# Swaps in a minibinder against a Nocardia immunity protein

The binder covers a patch of strand, helix and loop on immunity protein 7 of a Nocardia polymorphic toxin system, where aromatic side chains lie among charged and polar ones.

Target sequence: MSDLRTVAVVVWQDRHFGVDVQLFENSADAIEYARTQAKNSDRFGDLDETLTDAMKQGSDPWLYYGGYSCEGDHIYVIQRKVRE

Starting binder, 76 residues: NLSRPELEALFEEVLPVVQDPDLREEAEESMDRVRRFAAKAEAGELSPEEAKKMGKQIAYLKNVPERSAEALRRAQ

Binder helix 2 meets the target loops carrying Arg15, His16 and Arg43. Helix 3 runs from the Arg43 loop past target Asn40 and Gln37 to the strand residues Trp12, Phe17 and Asp20. All structures and binding effects here are computed, not measured. Each design is compared with the incumbent, the best design so far.

## 1. Q57K

Binder Gln57, in helix 3, hydrogen-bonds to the backbone and side chain of target Arg43. Scoring Q57K suggests much poorer binding. No reliable bound arrangement emerges, probably because lysine gives up the amide's hydrogen bonds and brings a positive charge beside arginine.

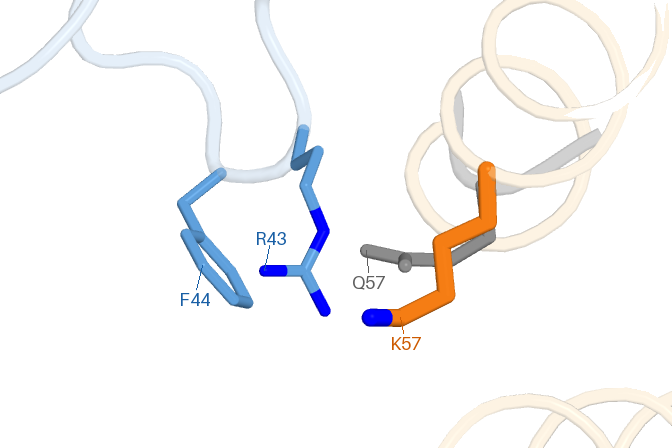
Q57K laid onto the earlier pose, with the old side chain gray, the new one orange and target Arg43 and Phe44 blue. In every panel, a dashed line is a polar contact in that particular model; the text goes by what most predictions agree on, which may be fewer bonds.

## 2. L23A

Binder Leu23, in helix 2, rests against target His16 and Phe17. The predicted effect of L23A is unfavorable for binding. The variant cannot be placed with confidence, and alanine is likely too small to cover the two rings.

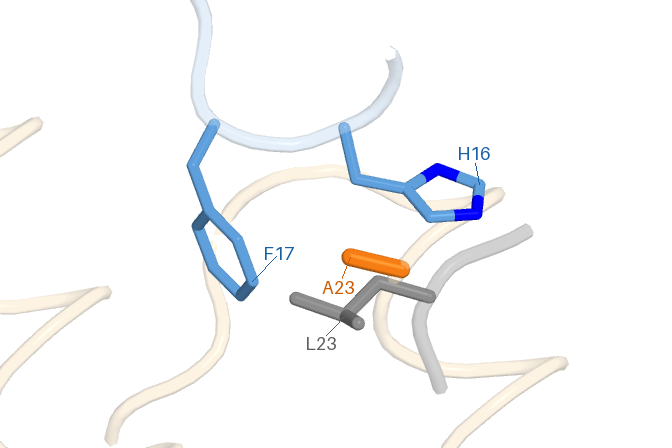
L23A beside target His16 and Phe17.

## 3. E28K

Binder Glu28, in helix 2, has no lasting contact with the target. When introduced, E28K is predicted to impair binding. The binder's placement becomes uncertain, which the contacts do not explain.

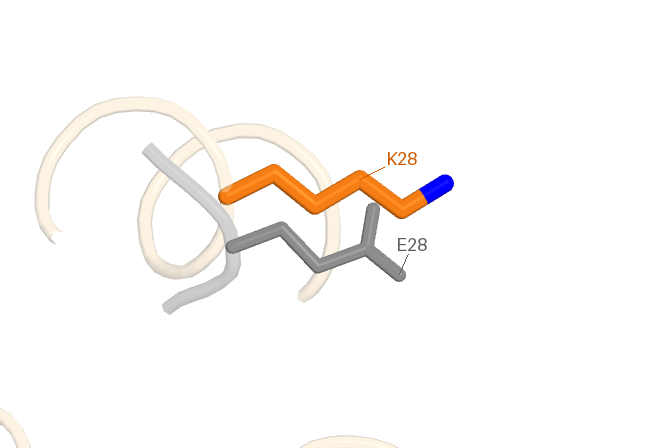
E28K, with no target residue close enough to draw.

## 4. N63S

Binder Asn63, in helix 3, hydrogen-bonds to target Gln37. Adding N63S is expected to make binding much weaker. No dependable complex results, perhaps because serine is too short to reach Gln37.

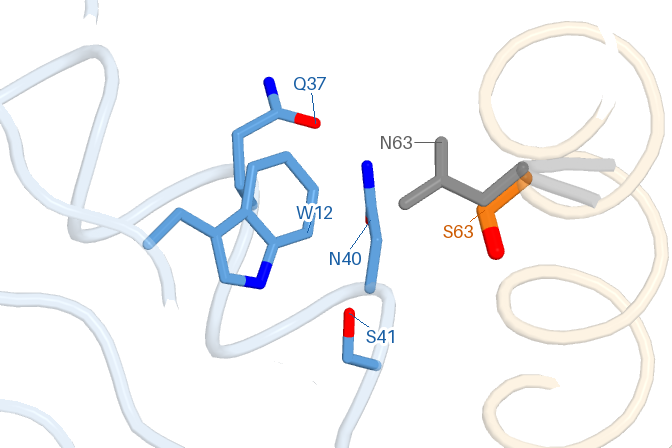
N63S among target Trp12, Gln37, Asn40 and Ser41.

## 5. S68M

Binder Ser68, in helix 3, grazes target Phe17. For the S68M variant, the modelled interface binds about the same. Methionine settles against Phe17 to little apparent benefit, and the starting design remains the incumbent.

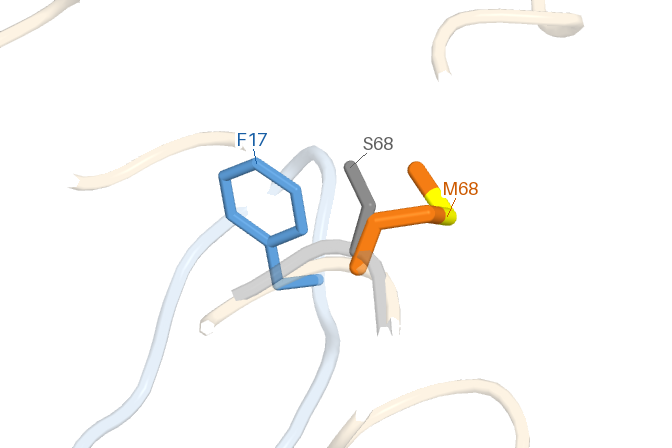
S68M beside target Phe17.

## 6. P65K

Binder Pro65 lies within helix 3 and makes no persistent target contact. Scoring P65K suggests much better binding, and this design becomes the incumbent. Lys65 makes no persistent contact either. Elsewhere, binder Asp20 gains a hydrogen bond to target His16, while some contacts with target Arg43 and Phe17 drop away. Proline lacks the backbone NH that helices use for hydrogen bonding, so replacing it plausibly steadies helix 3, although the added charge could also contribute.

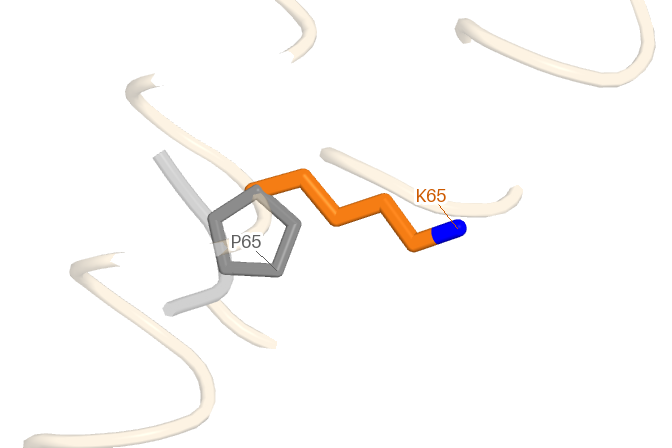
P65K, with no target residue near enough to show.

## 7. Y60W

Binder Tyr60, in helix 3, lies against target Arg43 and shares a backbone-to-backbone hydrogen bond with target Asn40. The predicted effect of Y60W is favorable for binding, and it joins P65K in the incumbent. Tryptophan keeps both contacts and also covers target Ser41, so its larger ring probably fits this surface more fully. Binder Gln57 engages Arg43 more extensively, while binder Glu26, Ser30 and Arg33 shed some contact with that loop.

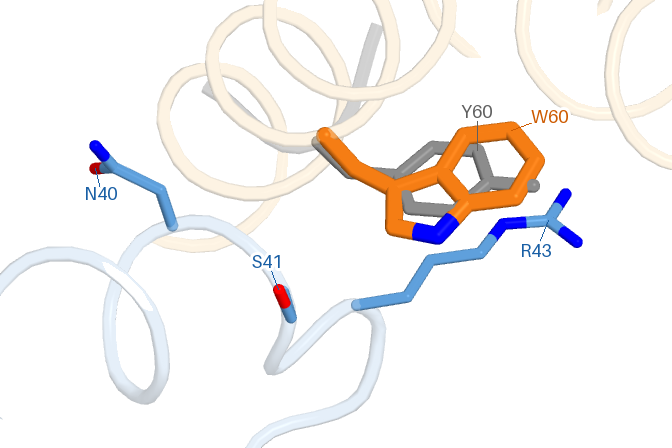
Y60W with target Asn40, Ser41 and Arg43.

## 8. A71Q

In the incumbent, Ala71 of helix 3 has no consistent target contact. When introduced, A71Q has essentially no computed effect on binding and is not kept. Glutamine only brushes target His16 and Phe17, seemingly too lightly to matter.

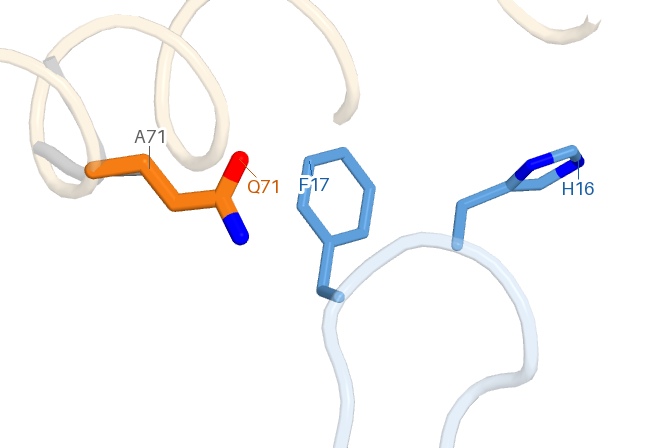
A71Q near target His16 and Phe17.

## 9. R67E

Binder Arg67, in helix 3, lies across target Trp12 and Phe17. Adding R67E is expected to make binding much weaker. No reliable complex is found. Glutamate probably covers the rings less well, and nearby target Asp14 and Asp20 may repel it.

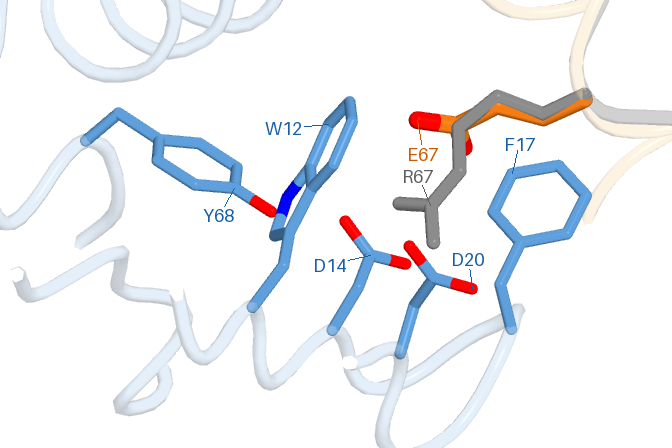
R67E laid onto the earlier pose, with target Trp12, Asp14, Phe17, Asp20 and Tyr68.

## 10. K53F

Binder Lys53, in helix 3, has no regular partner on the target. The K53F variant is predicted to bind about as well as the incumbent and is not retained. Phenylalanine meets target Phe44, while contacts with target Arg43 shift partly from binder Gln57 to Glu26 and Ser30. The gains and losses may cancel.

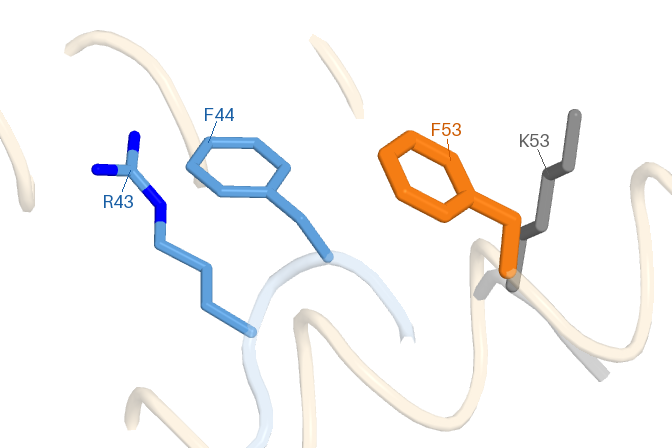
K53F beside target Arg43 and Phe44.

## 11. Q57N

Binder Gln57 now leans on target Arg43 as well as hydrogen-bonding to its backbone and side chain. Scoring Q57N suggests poorer binding. Asparagine scarcely reaches Arg43, which instead gains bonds to binder Glu26 and Ser30. The same amide on a chain one carbon shorter appears insufficient.

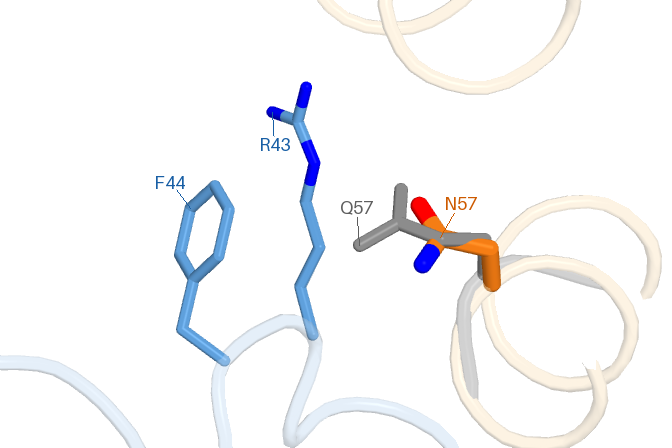
Q57N with target Arg43 and Phe44.

## 12. E26F

Binder Glu26, in helix 2, forms a salt bridge with target Arg15 and hydrogen-bonds to target His16 and, through its backbone, Arg43. The predicted effect of E26F is unfavorable for binding. Phenylalanine keeps the backbone bond and rests on His16, which probably cannot replace the carboxylate's polar interactions. Binder Gln57 also loses some contact with Arg43.

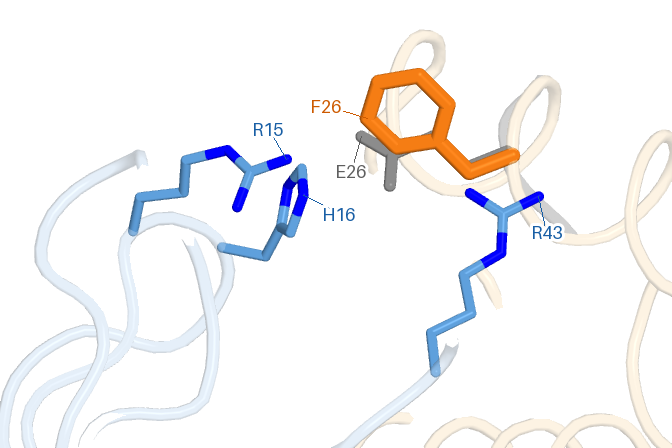
E26F among target Arg15, His16 and Arg43.

## 13. D22E

Binder Asp22, in helix 2, makes glancing contact with target His16. When introduced, D22E leaves predicted binding about unchanged and is not carried forward. The longer acid touches His16 just as lightly, consistent with a peripheral position.

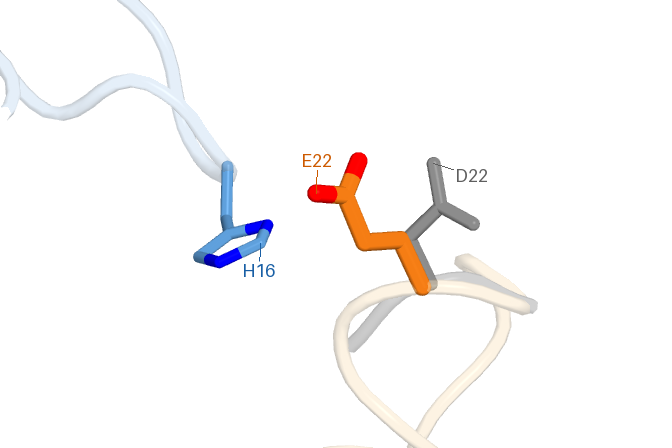
D22E near target His16.

## 14. L23K

Binder Leu23 still sits against target His16 and Phe17. Adding L23K is expected to make binding much weaker. Lysine contacts both rings, but the hydrogen bond from binder Glu26 to His16 disappears. Partly burying a charge is likely costly. Together with L23A, this suggests that the position needs both bulk and nonpolar character.

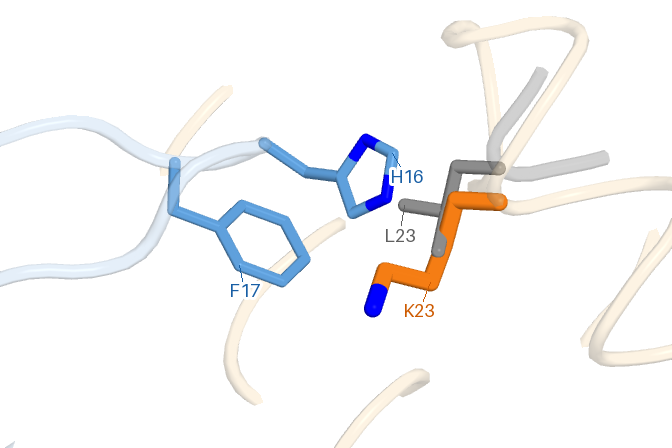
L23K beside target His16 and Phe17.

## 15. S30Q

In the incumbent, Ser30 of helix 2 only skims target Arg43. For the S30Q variant, the modelled interface binds much worse. Glutamine lies against Arg43 and hydrogen-bonds to it, and binder Glu26 and Trp60 gain contacts too. However, binder Gln57 loses its hydrogen bonds to Arg43, including the one to the backbone, and binder Lys56 leaves target Gly45. The larger side chain may displace interactions worth more than those it adds.

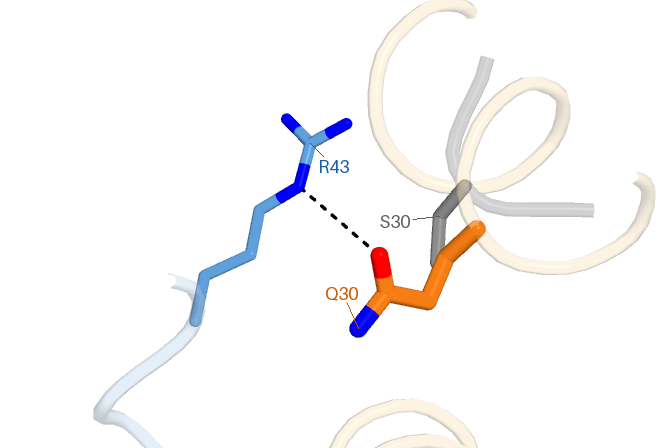
S30Q beside target Arg43.

## 16. R74Q

Binder Arg74, near the end of helix 3, forms a salt bridge with target Asp20. Scoring R74Q suggests roughly unchanged binding, and the incumbent stands. Glutamine finds no lasting partner, while binder Glu26 gains a salt bridge with target Arg43. The original bridge may contribute little, or the new one may offset its loss.

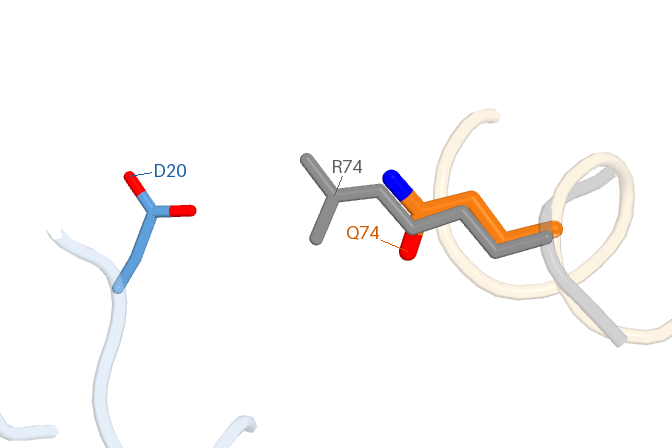
R74Q near target Asp20.

## 17. K56R

Binder Lys56, in helix 3, forms a salt bridge with target Asp42 and touches target Gly45. The predicted effect of K56R is about neutral for binding, and it is not kept. Arginine spreads over target Asp42, Phe44 and Gly45 without that bridge. New bridges from binder Glu26 to target Arg43 and binder Arg67 to target Asp14 may compensate.

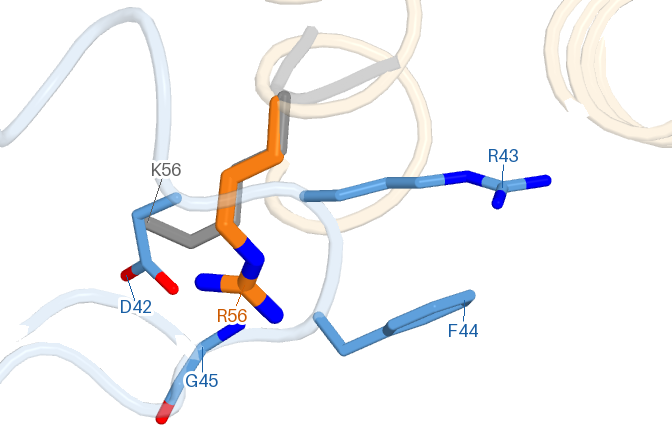
K56R with target Asp42, Arg43, Phe44 and Gly45.

## What the predictions favor

The best design overall is P65K/Y60W, predicted to bind much better than the start.

Final sequence: NLSRPELEALFEEVLPVVQDPDLREEAEESMDRVRRFAAKAEAGELSPEEAKKMGKQIAWLKNVKERSAEALRRAQ

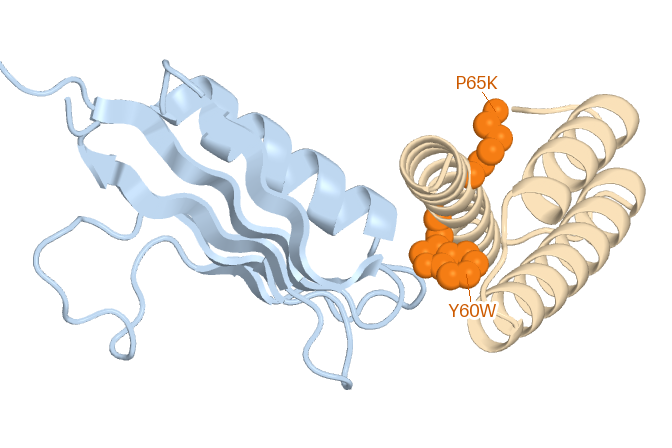
The final complex, with the target pale blue, the binder pale orange and the P65K/Y60W side chains as orange spheres.

The predictions favor a helix 3 free of proline at position 65, and tryptophan over tyrosine at position 60, against target Ser41 and Arg43. At the target's aromatic patch, they favor a bulky nonpolar residue such as Leu23 on His16 and Phe17, and a long positive one such as Arg67 across Trp12 and Phe17.

The favored polar contacts appear to depend on reach and charge: binder Glu26 to target Arg15 and His16, binder Asn63 to target Gln37, and binder Gln57 to target Arg43. Gln57's bond to the Arg43 backbone seems especially important, since it survives in the neutral and improved designs while the side-chain bond comes and goes.

The swaps tried at binder positions 22, 53, 56, 68, 71 and 74 change predicted binding little, even when they add contacts. The predictions argue against shortening binder residues 23, 57 or 63, placing lysine at 23, 28 or 57, trading the acid at 26 for phenylalanine, reversing the charge at 67, or enlarging Ser30 to glutamine beside target Arg43.